# Side-chain replacements in a nanobody directed at an excisionase-family DNA-binding domain

The target, an excisionase-family DNA-binding domain protein from Clostridia: MRLGDLRDLPPFLTVEEAAELLRLKKRTAYDLVARGEIPSVRLGRFIRIPAASVIRMARLGELEEGGAGPEKHNS

The starting nanobody: QVQLVESGGRLVQTGGSLRLSCAASGDTDSIVSMGWFRQAPGKEREFVAAIIMIRGLTYYADSVAGRFTISRDNAKNTVALQMNSLKPEDTAIYYCAAKSVSGGGVFRVYWGQGTQVTVSS

Predicted structure:
Amino acid sequence: MRLGDLRDLPPFLTVEEAAELLRLKKRTAYDLVARGEIPSVRLGRFIRIPAASVIRMARLGELEEGGAGPEKHNS
Amino acid sequence: QVQLVESGGRLVQTGGSLRLSCAASGDTDSIVSMGWFRQAPGKEREFVAAIIMIRGLTYYADSVAGRFTISRDNAKNTVALQMNSLKPEDTAIYYCAAKSVSGGGVFRVYWGQGTQVTVSS
Repeated sequence: MRLGDLRDLPPFLTVEEAAELLRLKKRTAYDLVARGEIPSVRLGRFIRIPAASVIRMARLGELEEGGAGPEKHNS
Repeated sequence: QVQLVESGGRLVQTGGSLRLSCAASGDTDSIVSMGWFRQAPGKEREFVAAIIMIRGLTYYADSVAGRFTISRDNAKNTVALQMNSLKPEDTAIYYCAAKSVSGGGVFRVYWGQGTQVTVSS
């Protein structure tokens, strides 16, 4: 197991921090937040991104689609 | 588009060790995570291990935790799977997978062709 883990992330990220984790350009991240495709919350005057949501978007294993073979997991 | 090439699969004895490697090419700037899945004959493909590229956050299936280690190579967009204490039930085709984001913010999973690992009794 790599020594870095999810516990080192703050519970809420800036849009720019979320973009970094998702390897998105800043403009794309702001666009996705505006469209509701990256979940966001309002904390006072600021828009913040739940870190857990970003990790779910980035990780493998929960939403894998497609495949090398003829079978898909949900078909 | 992302292409993935696995290497390192071979025959090893029970209790042995093996290191797999996966190199990504193409639109590698879009890759957010990479990982390994495996498929034994007659079984569904199952998750083994993954890493989120920017922060190096790793996670494992329960069946391999403590025995397998996923790591990121010094070169970007290459990952390795160190497999220790191998058991016959680890016999499978191991597939590298990469989750990427396209210009429109669409996430997709890309797969390698697989590398065979066989663990003999």

In the starting model, the nanobody covered two stretches of the target, Glu20 to Leu24 and Ile55 to Gly61, each running from a helix into a loop. Its three binding loops, CDR1, CDR2 and CDR3, all took part, helped by framework residues, and CDR2 also reached the target's N-terminal region.

All structures and binding outcomes described here were computed, not measured. Residues are numbered sequentially along each chain, not by an antibody scheme, and belong to the nanobody unless assigned to the target.

## Design 1: Ile54→Pro

Ile54, in CDR2, lay against target Glu20, Leu21 and Arg23. With proline in its place, binding was predicted to be far tighter than in the starting design. Pro54 retained target Leu21 and Arg23, while Leu57 gained contact with target Leu9. Proline restricts the backbone and may have held the loop in a shape suited to the site. The replacement was kept.

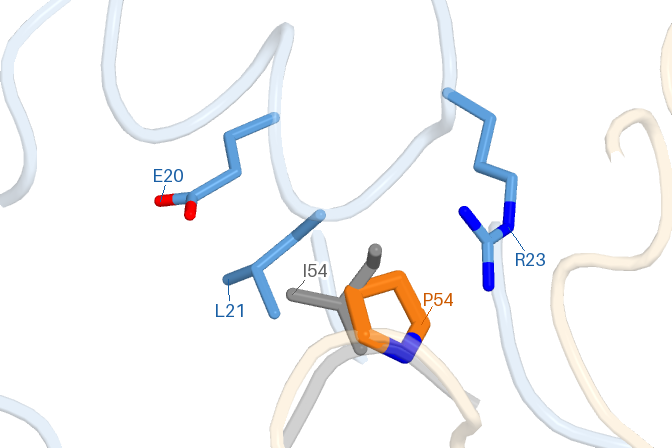
Ile54→Pro beside target Glu20, Leu21 and Arg23, with the old side chain gray, the new one orange and target residues blue. Each close-up shows one of several predicted models, with close polar atoms joined by dashes; the discussion ignores those that don't recur across predictions.

## Design 2: Met53→Arg and Pro54→Ile

In CDR2, Met53 only grazed target Arg23, while Pro54 rested on target Leu21 and Arg23. The double variant was predicted to bind worse than the best design so far and was discarded.

The nanobody shifted, and Ile31 and Val32 lost their hold on target Arg23. Arg53 sat close to that same positive side chain, suggesting repulsion, but the loss of the helpful proline could also account for the result.

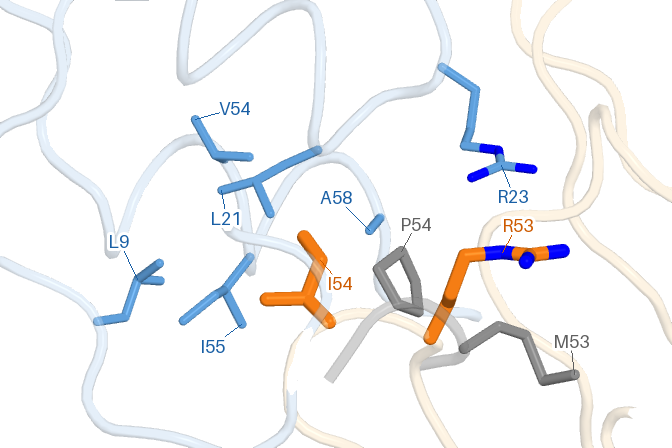
Pro54→Ile and Met53→Arg near target Leu21, Arg23, Val54 and Ile55, with the old binder laid onto the new pose.

## Design 3: Met53→Glu

Met53, at the fringe of target Arg23, was next given a negative charge. This variant was expected to bind much less avidly than the best design so far and was dropped. Glu53 scarcely reached the arginine and formed no salt bridge. The contacts do not explain so large a loss, though methionine may support the loop in a way that charged residues cannot.

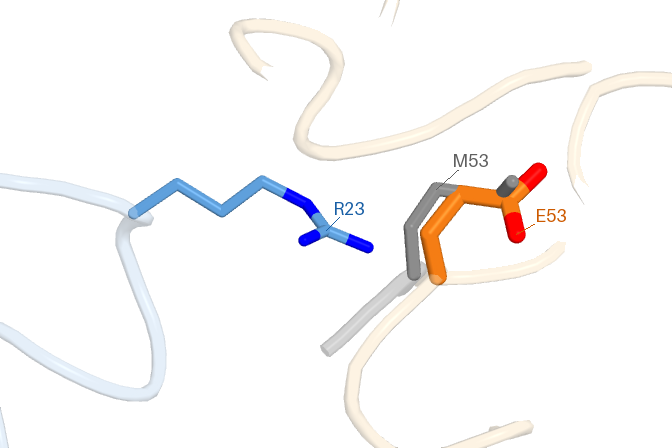
Met53→Glu near target Arg23.

## Design 4: Tyr110→His

Tyr110, in CDR3, had no lasting contact with the target. The modelled interface with histidine was about as favorable as that of the best design so far, so tyrosine stayed. His110 also made no lasting contact, which probably explains why the exchange mattered little.

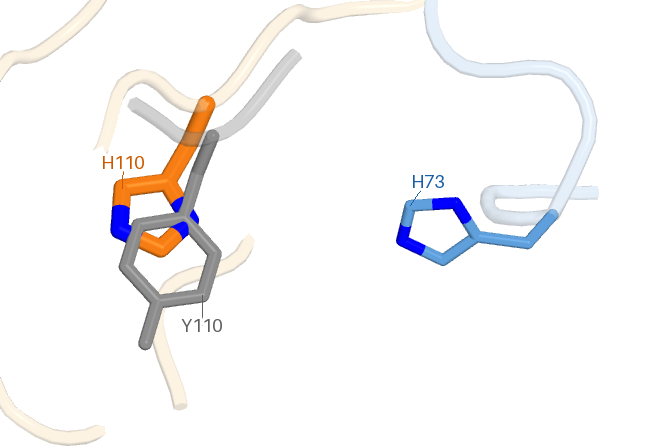
Tyr110→His with target His73.

## Design 5: Ser33→Pro and Ser102→Gly

Ser33, in CDR1, hydrogen-bonded to the backbone of target Ala58 and lay against target Leu60. Ser102, in CDR3, brushed target Leu24. Predicted binding was far looser than for the best design so far, and neither replacement was kept.

The variant could not be placed reliably on the target. Proline lacks the hydroxyl for the bond to target Ala58, and glycine may have loosened CDR3, but their effects were not separated.

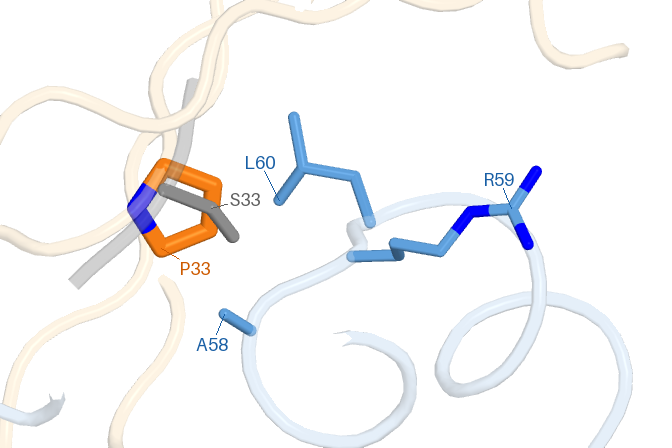
Ser33→Pro beside target Ala58, Arg59 and Leu60.

## Design 6: Gly35→Arg

Gly35, at the end of CDR1, lightly touched target Leu60. The arginine variant was computed to bind far worse than the best design so far and was set aside. No dependable binding arrangement emerged. Glycine probably left room for the target's leucine, which a long, charged side chain would crowd.

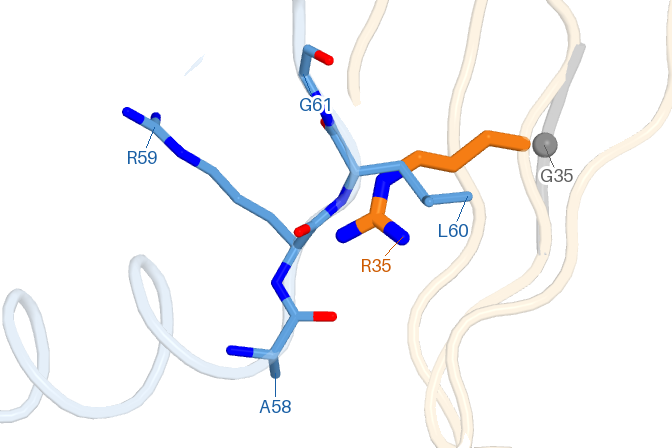
Gly35→Arg near target Ala58 to Gly61, with the variant laid onto the earlier design's pose.

## Design 7: Asp29→Leu and Val101→Phe

Asp29, in CDR1, made marginal contact with target Arg23, and Val101, in CDR3, lay against target Arg23 and Leu24. The variant was predicted to bind less avidly than the best design so far and was not retained.

Leu29 hydrogen-bonded to target Arg23 through its backbone, while Phe101 touched target Leu24 and Leu32 but left the arginine. Losing that packing, or the negative charge nearby, may have outweighed the new contacts.

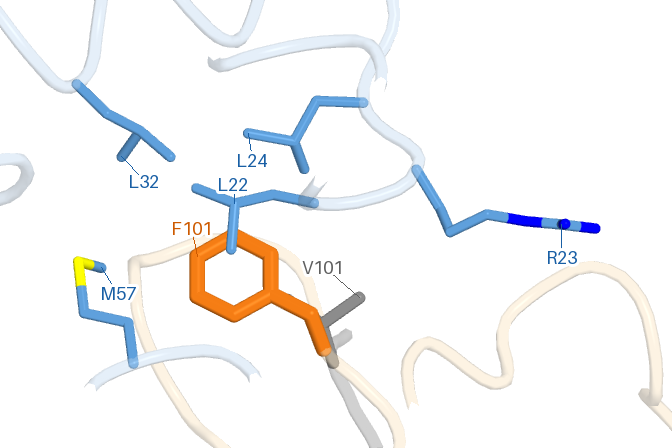
Val101→Phe among target Leu22, Arg23, Leu24, Leu32 and Met57.

## Design 8: Thr58→Lys

Thr58, in CDR2, barely reached target Asp5. With lysine, the predicted interface improved on that of the best design so far, and the replacement was carried forward.

The backbone of Lys58 hydrogen-bonded to both the backbone and the side chain of target Asp5. Although lysine and aspartate carry opposite charges, no salt bridge appeared. The benefit more likely came from a better-placed main chain.

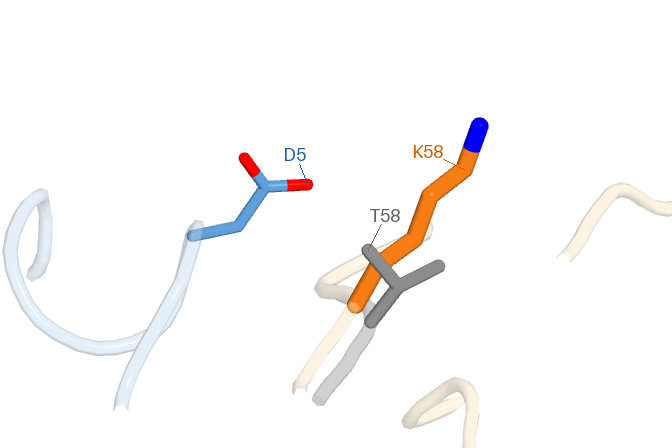
Thr58→Lys beside target Asp5.

## Design 9: Ser33→Thr and Gly105→Leu

Ser33 bonded to the backbone of target Ala58 and touched target Leu60, while Gly105, in CDR3, skimmed target Leu24 and Leu32. Binding was predicted to be tighter than for the best design so far, and both replacements joined Pro54 and Lys58.

Thr33 preserved the hydroxyl and the serine's contacts. Leu105 settled against target Leu32, Glu37 and Met57, plausibly covering nonpolar surface that glycine had left open. Some contacts disappeared, including a salt bridge from Lys99 to target Glu64. Neither replacement was tested alone, so the credit belongs to the pair.

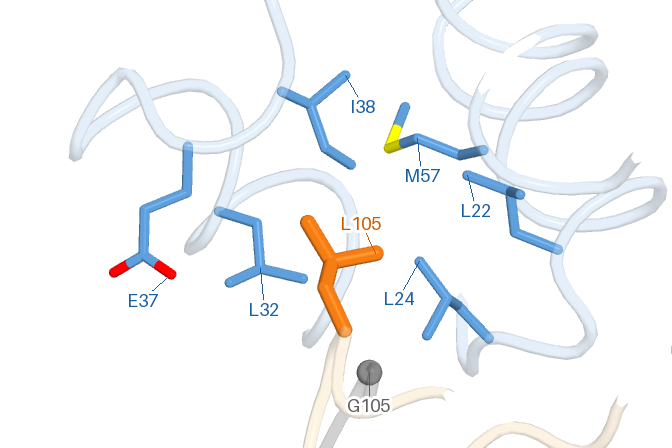
Gly105→Leu near target Leu24, Leu32, Glu37 and Met57.

## Design 10: Lys99→Ser

Lys99, in CDR3, hydrogen-bonded to the backbones of target Met57 and Arg59 and lay along target Leu60. The serine variant was judged far worse in predicted binding than the best design so far and was rejected.

Its position on the target was uncertain. Lysine can deliver an amino group to backbone carbonyls at a helix end while its hydrocarbon stem covers a leucine. Serine was probably too short for either role.

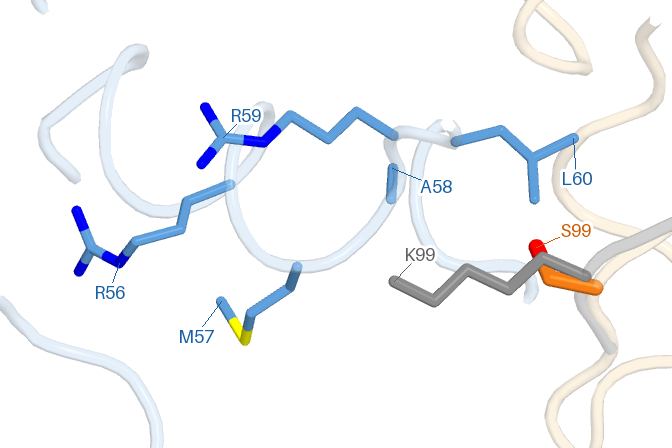
Lys99→Ser near target Met57, Arg59 and Leu60, with the variant laid onto the earlier design's pose.

## Design 11: Phe107→Ile and Arg108→Tyr

In CDR3, Phe107 rested on target Met57, whereas Arg108 had no consistent partner. The variant was expected to bind much less avidly than the best design so far, and the pair was dropped.

Tyr108 found target Pro70, but Ile107 made no stable contact, the nanobody moved, and Lys58 lost a hydrogen bond to target Asp5. Losing the methionine contact may have contributed, although the tyrosine could also have disturbed the fit.

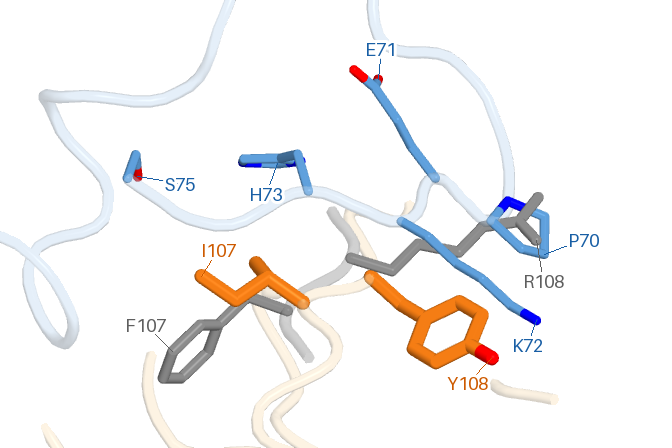
Phe107→Ile and Arg108→Tyr with target Pro70 to His73 and Ser75, the old binder laid onto the new pose.

## Design 12: Phe107→Met

Here the ring lying on target Met57 was exchanged for a flexible, unbranched chain. The computed interface was on a par with that of the best design so far, and phenylalanine remained. Met107 still reached target Met57, although Leu105 lost contact with target Glu37. An aromatic ring thus appeared unnecessary here.

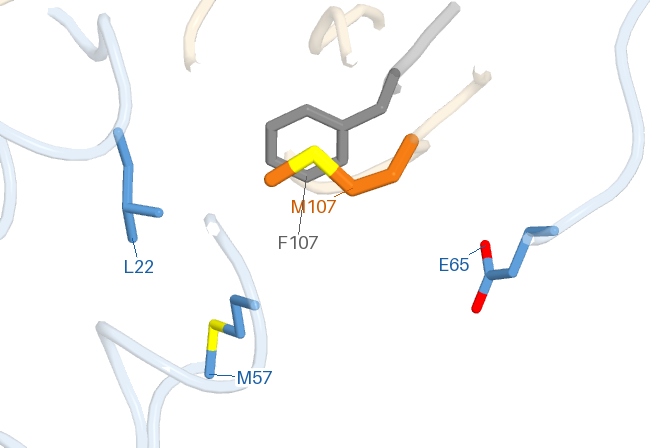
Phe107→Met near target Leu22, Met57 and Glu65.

## Design 13: Phe107→Val

The same partner of target Met57 was then shortened to valine. Predicted binding was far looser than for the best design so far, and the variant was discarded. Val107 lost steady contact with the target, and Lys58 again lost a bond to target Asp5. Together, the three replacements suggested that position 107 needed reach, which phenylalanine and methionine supplied and the shorter, β-branched residues did not.

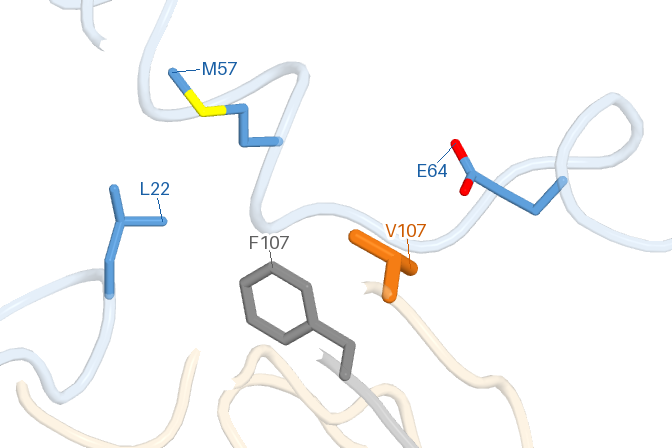
Phe107→Val near target Leu22, Met57 and Glu64.

## Design 14: Gly35→Arg

Gly35 still just touched target Leu60 when arginine was tried again, now alongside Thr33, Lys58 and Leu105. Binding was again computed to be far worse than for the best design so far, and glycine stayed. The model gave no trustworthy placement, suggesting that the intervening changes had not relieved the crowding.

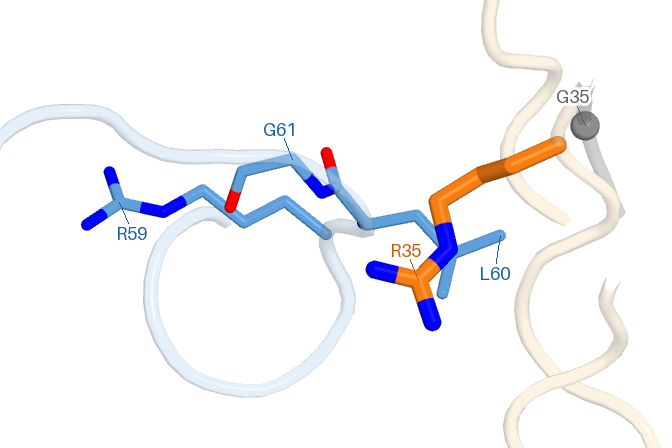
Gly35→Arg near target Arg59, Leu60 and Gly61, with the variant laid onto the earlier design's pose.

## Design 15: Tyr59→Ile

Tyr59, in CDR2, contacted target Met1, Leu3, Leu6 and Arg59 and hydrogen-bonded to the backbone of target Leu60. The isoleucine variant was predicted to bind much less avidly than the best design so far and was not kept.

Ile59 retained the N-terminal contacts but lost both the arginine and the hydrogen bond. Tyrosine apparently bridged two parts of the target, a task requiring length and a hydroxyl as well as nonpolar surface.

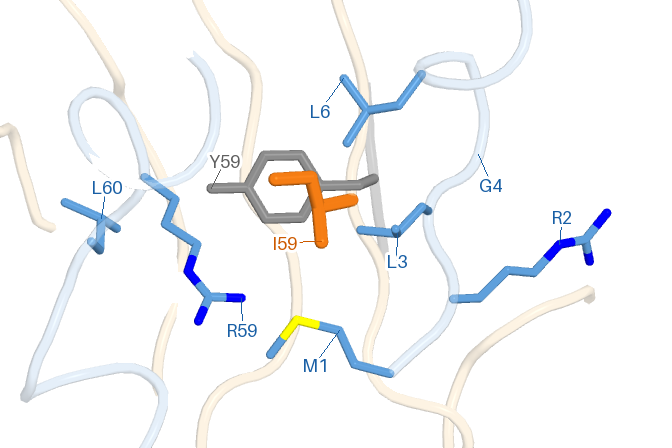
Tyr59→Ile among target Met1, Leu3, Leu6, Arg59 and Leu60.

## Design 16: Gly35→Tyr

Gly35, bordering target Leu60, was next replaced with an uncharged aromatic residue. The modelled interface was far poorer than that of the best design so far, and the replacement was rejected. As with arginine, the nanobody found no well-defined position. Bulk, which both side chains share, was a likelier cause than charge.

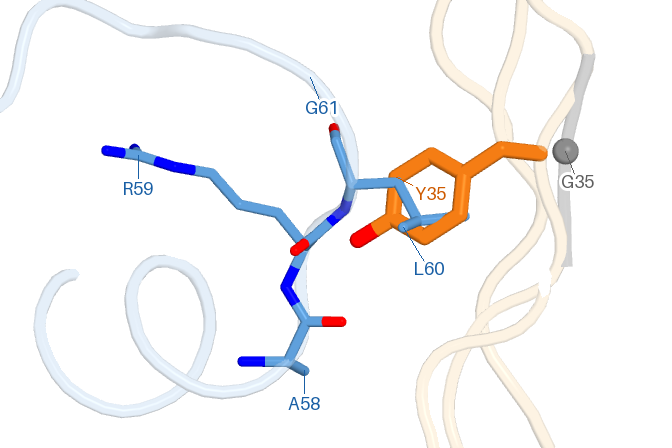
Gly35→Tyr near target Ala58 to Gly61, with the variant laid onto the earlier design's pose.

## Design 17: Ala50→Tyr

Ala50, in CDR2, made only slight contact with target Leu60. With tyrosine, binding was predicted to be looser than for the best design so far, so alanine stayed.

Tyr50 reached target Leu6, Arg59 and Leu60. However, Phe47 and Tyr59 lost target Met1, and Lys58 lost a bond to target Asp5. The ring seemed to gain its contacts by displacing the target's N-terminal segment.

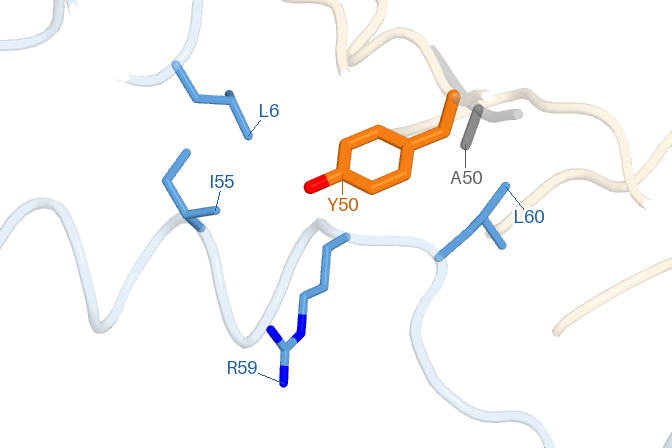
Ala50→Tyr among target Leu6, Ile55, Arg59 and Leu60.

## Design 18: Val32→Trp

Val32, in CDR1, nestled against target Leu22, Arg23 and Ala58. The tryptophan variant was computed to bind far worse than the best design so far and was discarded. No convincing complex was obtained, probably because the large indole ring could not fit a space suited to valine.

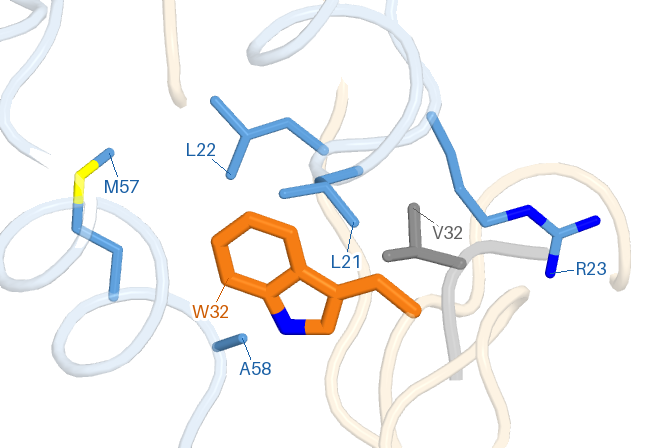
Val32→Trp near target Leu22, Arg23 and Ala58.

## The final design

Design 9 was the best overall, combining Ser33→Thr, Ile54→Pro, Thr58→Lys and Gly105→Leu. Its interface was modelled with confidence, and its predicted binding was far better than that of the starting nanobody.

Its sequence: QVQLVESGGRLVQTGGSLRLSCAASGDTDSIVTMGWFRQAPGKEREFVAAIIMPRGLKYYADSVAGRFTISRDNAKNTVALQMNSLKPEDTAIYYCAAKSVSGGLVFRVYWGQGTQVTVSS

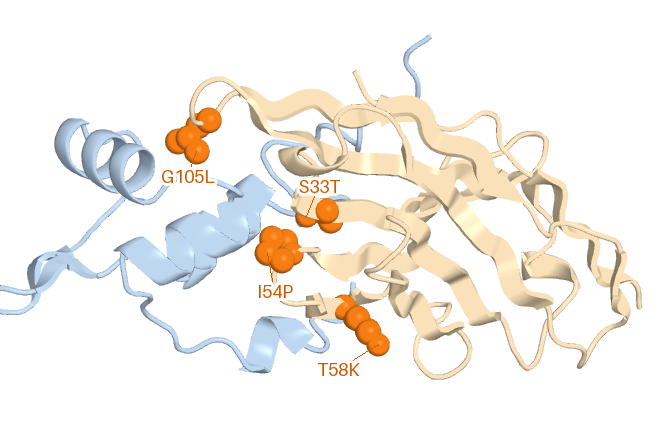
The final complex, with the target pale blue, the nanobody pale orange and the side chains that differ from the start shown as orange spheres.

## What this target asks of a binder

The predictions favor a close fit around target Leu60, with hydrogen bonds to the adjoining backbone. These came from a small hydroxyl-bearing residue at position 33, a long lysine at 99 and tyrosine at 59. Phe37, Phe47, Ala97 and Val109 completed the nonpolar surround, while glycine at 35 and alanine at 50 appeared to leave necessary room.

Near target Leu21 to Arg23, the models favor proline at 54 and compact valine at 32. Target Met57 calls for a long nonpolar side chain at 107, either phenylalanine or methionine. Leucine at 105 extended that patch and was favored together with Thr33. Lysine at 58 was preferred to threonine, apparently for its backbone bonds to target Asp5.

The predictions argue against bulk at positions 32, 35 and 50, charge at 53, short side chains at 99 and 107, and loss of the tyrosine at 59. They favor adding contacts where there is room, while leaving the existing backbone hydrogen bonds intact.